# Edits to a minibinder against a Terrabacteria cupin

The target was a cupin from the Terrabacteria group, possibly one domain of the full protein.

Target sequence: MSEPRLTRRGDSTELSERALRAALSSEGLAPYAWGNPPGDAYPPHRHAFSKILVCVAGSIRIDLVDIGTSIDLAPGDRLDLPAGILHVASVGAEGVTCLEAHRNH

Starting binder sequence: NLSDEEEKKEVKEQIVKILKEKLGKVKSIKVYEASAGGSPYSPGRPRSGRPFYEIVIQFSENDALVIPAFSKEELEKILEFIEKLLKQ

Computed backbone of the complex, before any changes:
């Protein structure tokens, strides 16, 4: 089973949506953006694809239910979430804007 | 990854794996359209490139498989695939 991978923002990471989208596109991914207001949450669920999530603005918490780990994504942070991992998502107090892409891993 | 066909095969294999693990536990299958407000699992504010549809296969209050579709044709193919698996 593949493991979730958290990549924190590097010192040289440019934080614009355009730059973060360009970085994902350079990997051959097709990112799309979404955003939600504070207080939104997504019930426990899983996907059949590998998801890549990049926080652009605000924050979002991902709870990996069966693993028992909680991850807070801040602008520039990336989570690679393998297919089949049960998770809960909660939008941070200032809302969130994310880029999402799907990868087969 | 080498091609779109290999990616689709791996996604189908994951759907098979998950549905086999949950065989007999499917409580509902619902389809949500992004234009109609989306599903409980959709991001709230649609932007370009977002999936047009989400298929939600509910196993329990705390477990659902969420499958995106980016066109009506893709939605219909995925639903047909799921229907065949559930008839086994």
């Amino acid at each position: 089973m593949s493991e979730p991978r958290l990549t924190r923002r590097g010192d040289s990471t440019e934080l614009s949506e355009r730059a973060l989208r360009a970085a994902l596109s350079s990997e051959g991914l097709a990112p799309y953006a979404w955003g939600n207001p504070p207080g939104d949450a997504y019930p426990p669920h899983r996907h059949a694809f590998s998801k890549i999530l990049v926080c652009v603005a605000g924050s979002i918490r991902i709870d990996l239910v069966d693993i028992g780990t909680s991850i807070d994504l801040a602008p520039g942070d990336r989570l690679d979430l393998p297919a089949g991992i049960l998770h809960v998502a909660s939008v941070g107090a200032e809302g969130v804007t994310c880029l999402e892409a799907h990868r087969n891993h | 990854n080498l091609s779109d066909e290999e990616e689709k095969k791996e996604v189908k294999e994951q759907i098979v794996k998950i549905l086999k693990e949950k065989l007999g536990k499917v409580k509902s299958i619902k389809v949500y359209e992004a234009s109609a407000g989306g599903s409980p699992y959709s991001p709230g504010r649609p932007r370009s490139g977002r999936p047009f549809y989400e298929i939600v296969i509910q196993f329990s209050e705390n477990d659902a498989l969420v499958i995106p579709a980016f066109s009506k044709e893709e939605l219909e193919k995925i639903l047909e695939f799921i229907e065949k698996l559930l008839k086994q």

All structures and outcomes here were computed, not measured, and every statement about binding rests on a predicted score for the interface.

## Trial 1: S48T/E61D

With S48T/E61D, predicted binding was essentially unchanged. Both positions lay in binder loops. S48 had grazed the target's Y32, and threonine extended this only to a faint contact with A33. Shortening E61 removed its marginal contact with target P44. These conservative edits probably mattered little because neither residue was much engaged. The starting design remained the baseline.

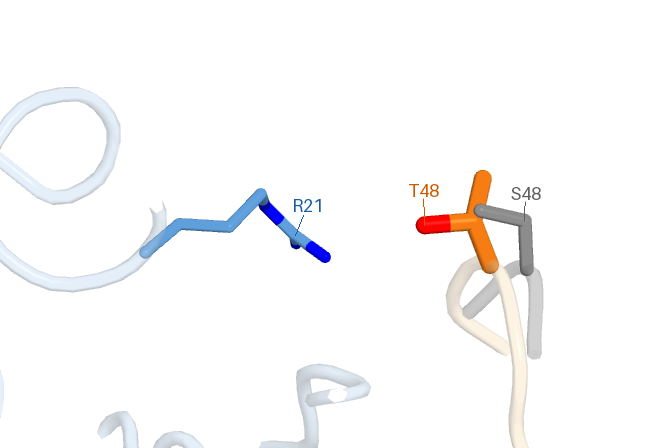
S48T is shown with target R21, with the old side chain in gray, the new one in orange and the target in blue. Here and below, any dashes link polar atoms that lie close in one sampled model; the text goes by what most predictions agree on, which may be fewer bonds.

## Trial 2: Q14T/R47E

Q14T/R47E improved predicted binding. In the binder's first helix, T14 lay against target A48 and A83, as glutamine had. The loop residue R47 had formed a salt bridge with target E17, whereas glutamate paired with R21 instead. Despite the nearby negative charge of E17, it also settled against target Y32 and A33, hydrogen bonding to the A33 backbone through both side chain and main chain.

Binder L65, V66 and I67 gained contacts with target A48, although V66 lost a hydrogen bond to target H47. The richer anchoring at position 47 was a plausible cause of the gain, but was not tested alone. Both edits entered the baseline.

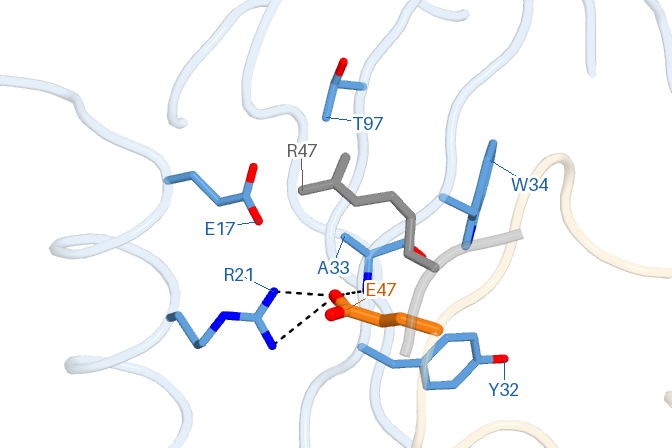
R47E is shown among target E17, R21, Y32, A33 and W34.

## Trial 3: E10I/S42F

The modelled interaction got weaker with E10I/S42F. Binder E10, in the first helix, had only brushed target S50 and N104, while isoleucine rested against N104 and H105. In the loop, S42 had skimmed target Y42, and phenylalanine met Y32 instead. These added contacts did not explain the decline, and neither edit was kept.

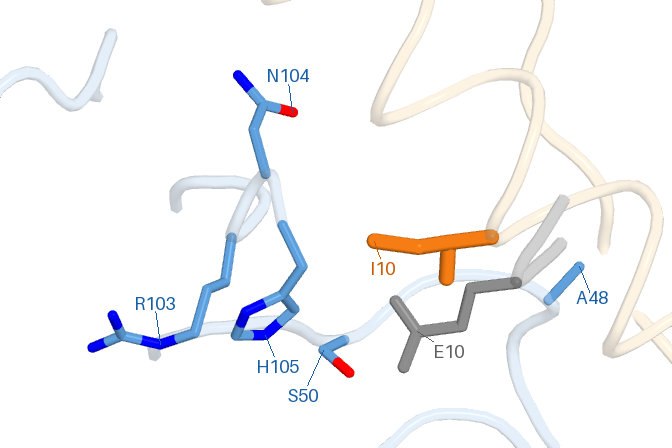
E10I is shown with target A48, S50, R103, N104 and H105.

## Trial 4: R50K/N62V

R50K/N62V scored about level with the baseline. Lysine gave up the faint contact between binder R50 and target Y32, and valine at loop position 62 leaned on target P44 just as asparagine had. Binder D63 and F70 lost contact with target L86 and H105, respectively, at no evident net cost. The baseline stood.

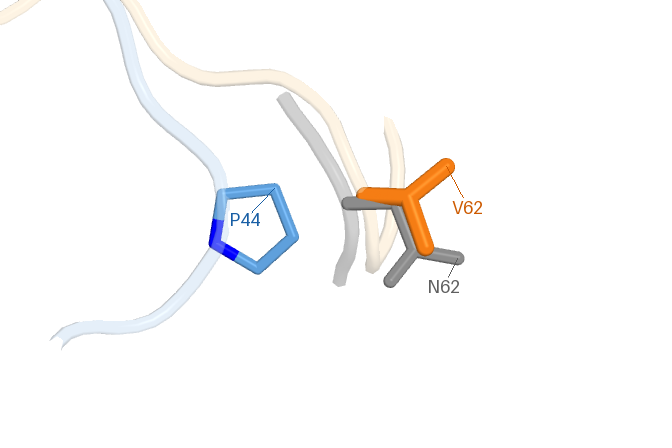
N62V is shown beside target P44.

## Trial 5: E7F/R50A

E7F/R50A was superior by the score. In the first helix, E7 had lain against target N104, but phenylalanine reached F49 and H102, whose rings offered a suitable surface for an aromatic side chain. Alanine at loop position 50 sat against target Y32, which the long arginine had only grazed.

Elsewhere, binder L2 met target R103, and the backbones of binder S42 and G44 formed hydrogen bonds with target Y42 and G35, respectively. Either edit could have contributed, and both were carried forward.

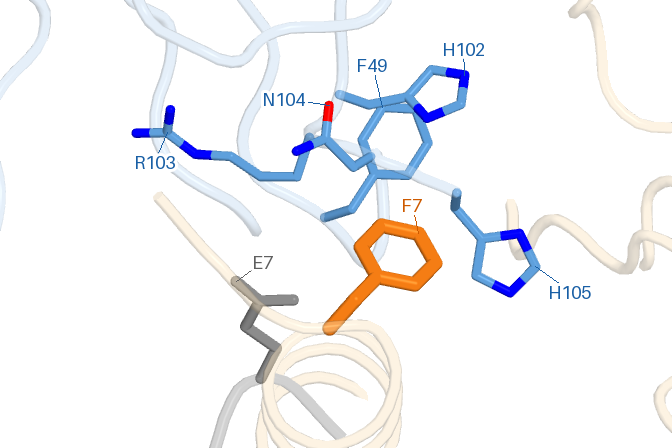
E7F is shown with target F49, H102, R103, N104 and H105.

## Trial 6: F7D/D63N

Predicted binding was reduced by F7D/D63N. Aspartate at binder position 7 left target F49 and H102 and touched N104, much like the original glutamate. In the binder's third strand, D63 had made a salt bridge with target R46 and a contact with L86, while neutral asparagine retained just a hydrogen bond to R46. Losing the ring contacts, the charge pair or both could have accounted for the result. The edits were discarded.

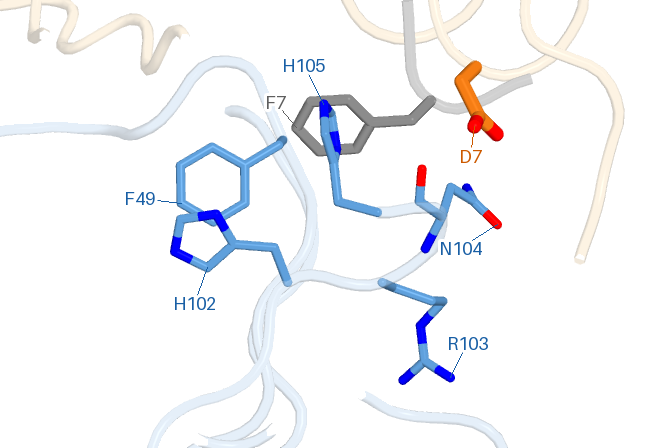
F7D is shown with target F49, H102 and N104.

## Trial 7: A64Y/F70L

A64Y/F70L made the modelled interaction much weaker. In the third strand, tyrosine preserved the main-chain hydrogen bond between binder A64 and target R46 and added contact with H45. At loop position 70, a slight contact with target H102 gave way to an equally slight one with H105.

However, binder S42 and G44 lost their hydrogen bonds to target Y42 and G35. The bulky tyrosine may have disturbed the seating of that loop, though F70L could not be excluded as a cause. The baseline was retained.

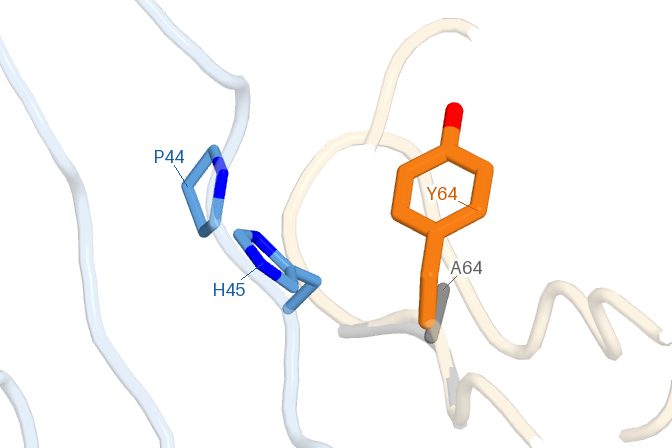
A64Y is shown next to target P44 and H45.

## Trial 8: E10I/I18P

By the score, E10I/I18P was far inferior. In the current baseline, binder E10 lay against target F49 and A83 and hydrogen bonded to the side chain and backbone of S50. Isoleucine, unable to form such side-chain bonds, touched N104 instead.

Proline removed the contact between binder I18 and target R46. Lacking an amide hydrogen, it may also have distorted the first helix, consistent with binder F7 losing target F49 and H102. Neither edit was adopted.

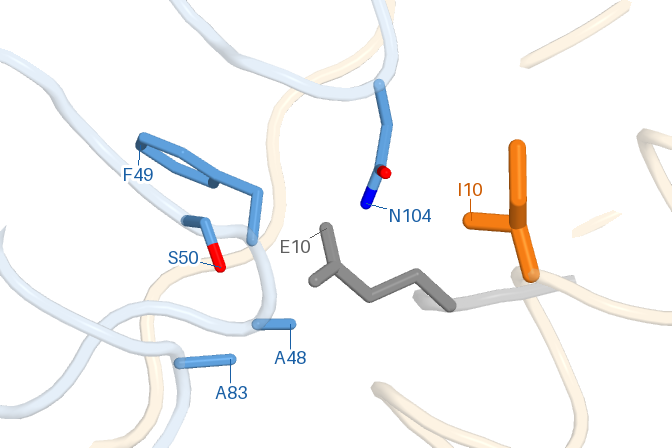
E10I is shown with target F49, S50, A83 and N104.

## Trial 9: K17P/E47D

K17P/E47D reduced predicted binding. Aspartate reproduced the contacts of binder E47, including the salt bridge to target R21 and the hydrogen bonds to A33. Binder K17 had made only a glancing contact with target M1, but its replacement put a proline inside the first helix. Along that helix, F7 lost target H102 and V11 lost target A48. Helix distortion therefore seemed the likelier explanation, although a cost from the shorter acid remained possible. The baseline was unchanged.

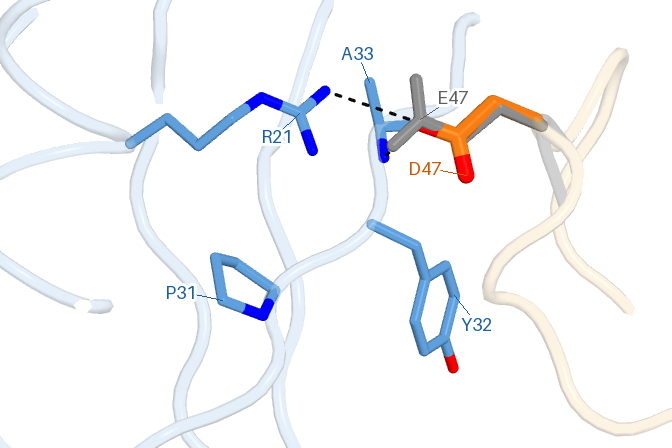
E47D is shown with target R21, P31, Y32 and A33.

## Trial 10: D4A/A64E

Predicted binding fell sharply with D4A/A64E. Near the binder's N terminus, alanine abolished the hydrogen bond from D4 to target H105. Glutamate at position 64 kept the main-chain bond to target R46 but added no salt bridge. As with A64Y, binder S42 and G44 lost their hydrogen bonds to target Y42 and G35. This suggested that position 64 suited a small side chain, though neither replacement was tested alone. Both edits were dropped.

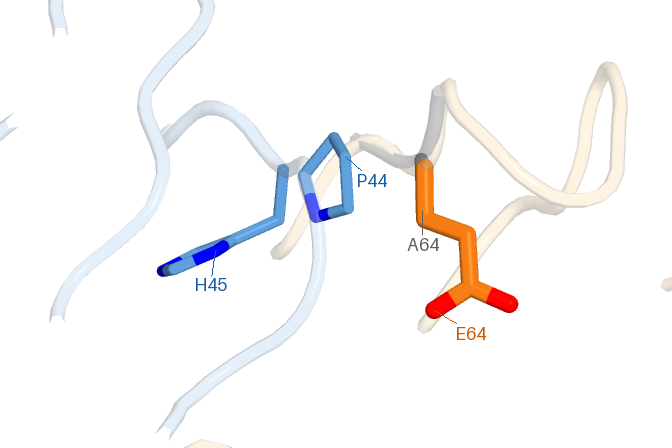
A64E is shown next to target P44 and H45.

## Trial 11: E10A/P46D

E10A/P46D was inferior to the baseline by the score. Alanine gave up the contacts of binder E10 with target F49, S50 and A83, and only brushed A48. Binder P46 had lightly touched target A33 and W34, whereas aspartate found no lasting partner. The neighbouring binder residues G44 and E47 also lost main-chain bonds to target G35 and A33, so the rigid proline may have been holding the loop in shape. Neither edit was retained.

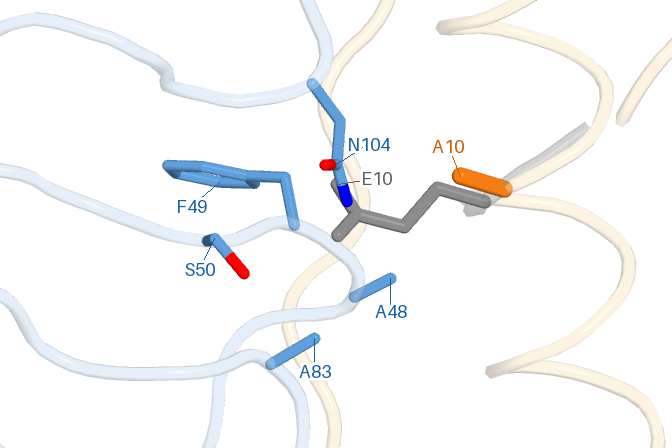
E10A is shown with target A48, F49, S50 and A83.

## Trial 12: E47K/F70L

With E47K/F70L, the modelled interaction weakened. Lysine lost the salt bridge from binder E47 to target R21, the contact with Y32 and the hydrogen bonds to A33, leaving only a faint touch on A33. Leucine lost the marginal contact of binder F70 with target H102. Together with the original arginine, this suggested that a positive residue at position 47 anchored the loop less well than glutamate, although F70L may have shared the cost. The baseline stayed in place.

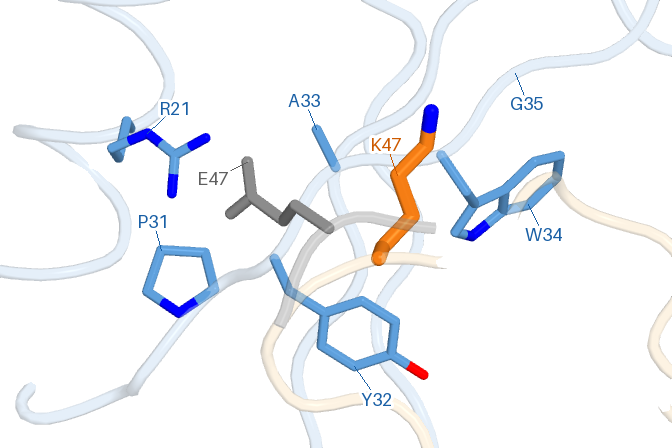
E47K is shown with target R21, Y32, A33, W34 and G35.

## Trial 13: S3P/D4S

The modelled interaction got stronger with S3P/D4S. Both residues lay just before the binder's first helix. S3 had had no consistent partner, but proline rested against target H105. Serine at position 4 replaced the aspartate's hydrogen bond to H105 with a main-chain bond to that residue and a bond to the N104 backbone.

Binder E6 also gained a hydrogen bond to target N104, while binder L2 left target R103. Proline may have stiffened this segment in a shape that matched the target's C-terminal tail. The pair was carried into the baseline.

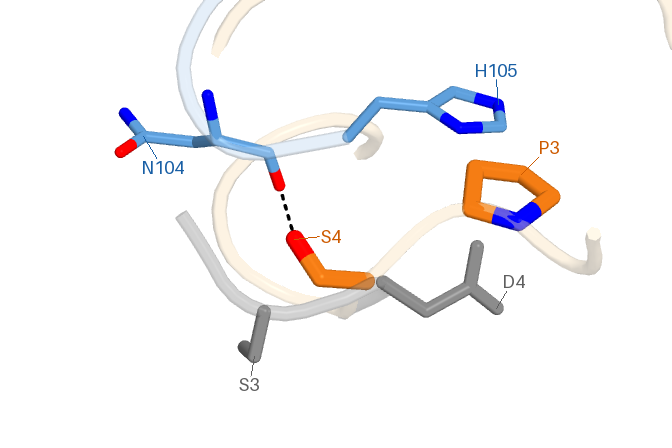
S3P and D4S are shown with target N104 and H105.

## Trial 14: S42Q/P68W

S42Q/P68W lowered predicted binding. In the third strand, tryptophan kept the contact of binder P68 with target F49 and also reached Y32 and H102. However, binder A50 and P51 lost their own contacts with Y32 and H102, so the large ring may merely have displaced them. Glutamine at loop position 42 lost the backbone hydrogen bond to target Y42. The edits were set aside.

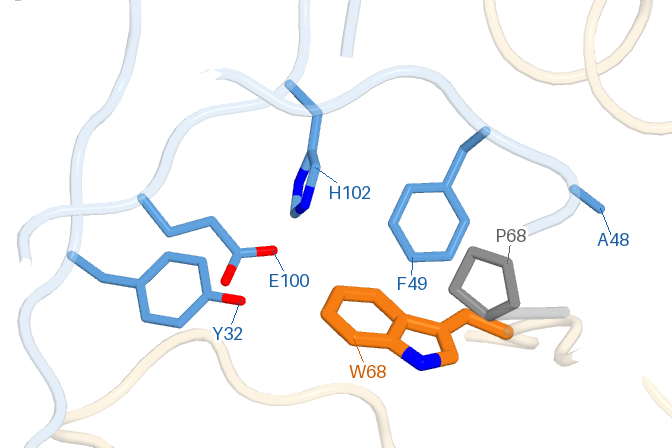
P68W is shown among target Y32, F49 and H102.

## Trial 15: V11K/Y41H

Predicted binding was greatly reduced with V11K/Y41H. Binder V11 had fitted against target A48, which the long, charged lysine scarcely reached. Histidine retained the contacts of binder Y41 with target P43 and H45, yet the adjacent binder residues S42 and G44 lost their hydrogen bonds to target Y42. A poorer nonpolar fit along the helix, a loosened loop or both might have been responsible. The baseline was kept.

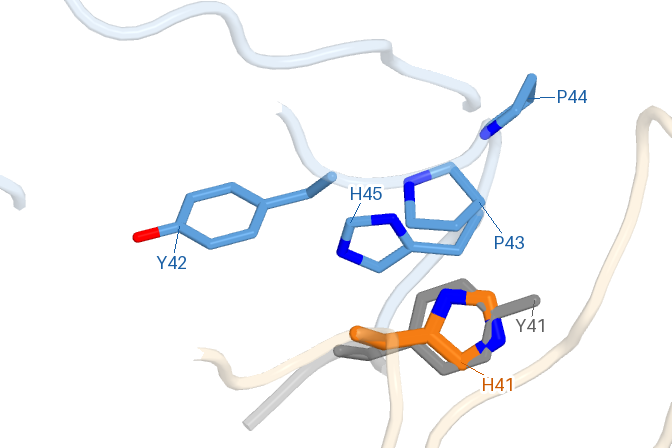
Y41H is shown with target Y42, P43, P44 and H45.

## Trial 16: P3S/F7L

P3S/F7L was inferior by the score. Restoring serine at binder position 3 removed the contact with target H105. Binder F7 had by now spanned target F49, H102, N104 and H105, but leucine touched only N104. Binder S4 and E6 also lost hydrogen bonds to N104. Hydrophobicity alone appeared insufficient to reproduce the contacts of the phenyl ring, though the two edits could not be separated. Neither was kept.

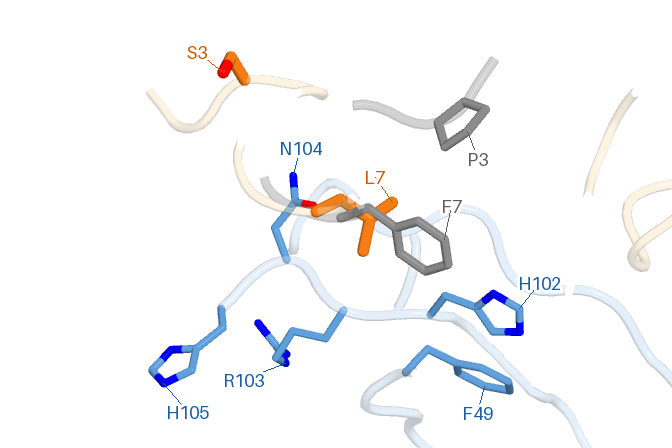
P3S and F7L are shown with target F49, H102, N104 and H105.

## The final design: S3P/D4S/E7F/Q14T/R47E/R50A

The best design was that of trial 13. It was far superior to the start by the score, and its interface was predicted with confidence.

Final binder sequence: NLPSEEFKKEVKETIVKILKEKLGKVKSIKVYEASAGGSPYSPGRPESGAPFYEIVIQFSENDALVIPAFSKEELEKILEFIEKLLKQ

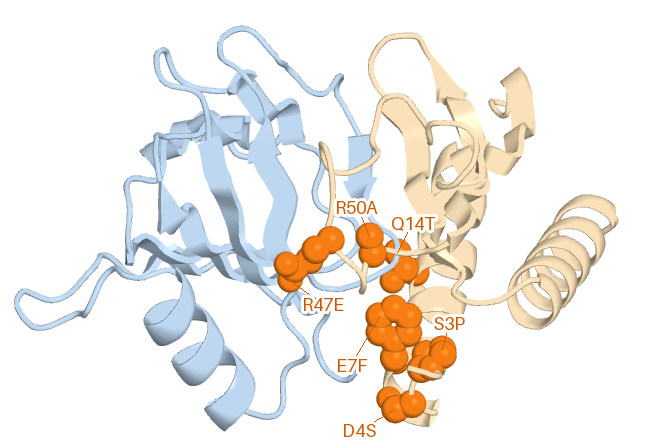
The final complex is shown with the target in pale blue, the binder in pale orange and the side chains that differ from the start as orange spheres.

## What the predictions favored for this target

Because edits came in pairs, preferences at single positions remained inferences. Along the binder's first helix, the predictions favored an aromatic ring at position 7 against target F49 and H102, a hydrogen-bonding glutamate at 10 beside target S50, and compact side chains at 11 and 14 against target A48. Just before the helix, binder P3 and S4 suited the target's terminal N104 and H105.

In the binder's long loop, the favored arrangement placed Y41 against target P43 and H45, with S42 and G44 bonding through their backbones to target Y42 and G35. It kept proline at 46, glutamate at 47 facing target R21 and A33, and alanine at 50 against target Y32. In the third strand, it paired an acid at 63 with target R46 and kept a small residue at 64, which joined V66 in main-chain bonding to the target's R46 to A48 segment.

The predictions argued against prolines within the first helix, lysine at binder position 11, positive charge at 47, and larger side chains at 42, 64 and 68. Additional contacts did not by themselves improve predicted binding, and the poorest designs had all lost existing hydrogen bonds.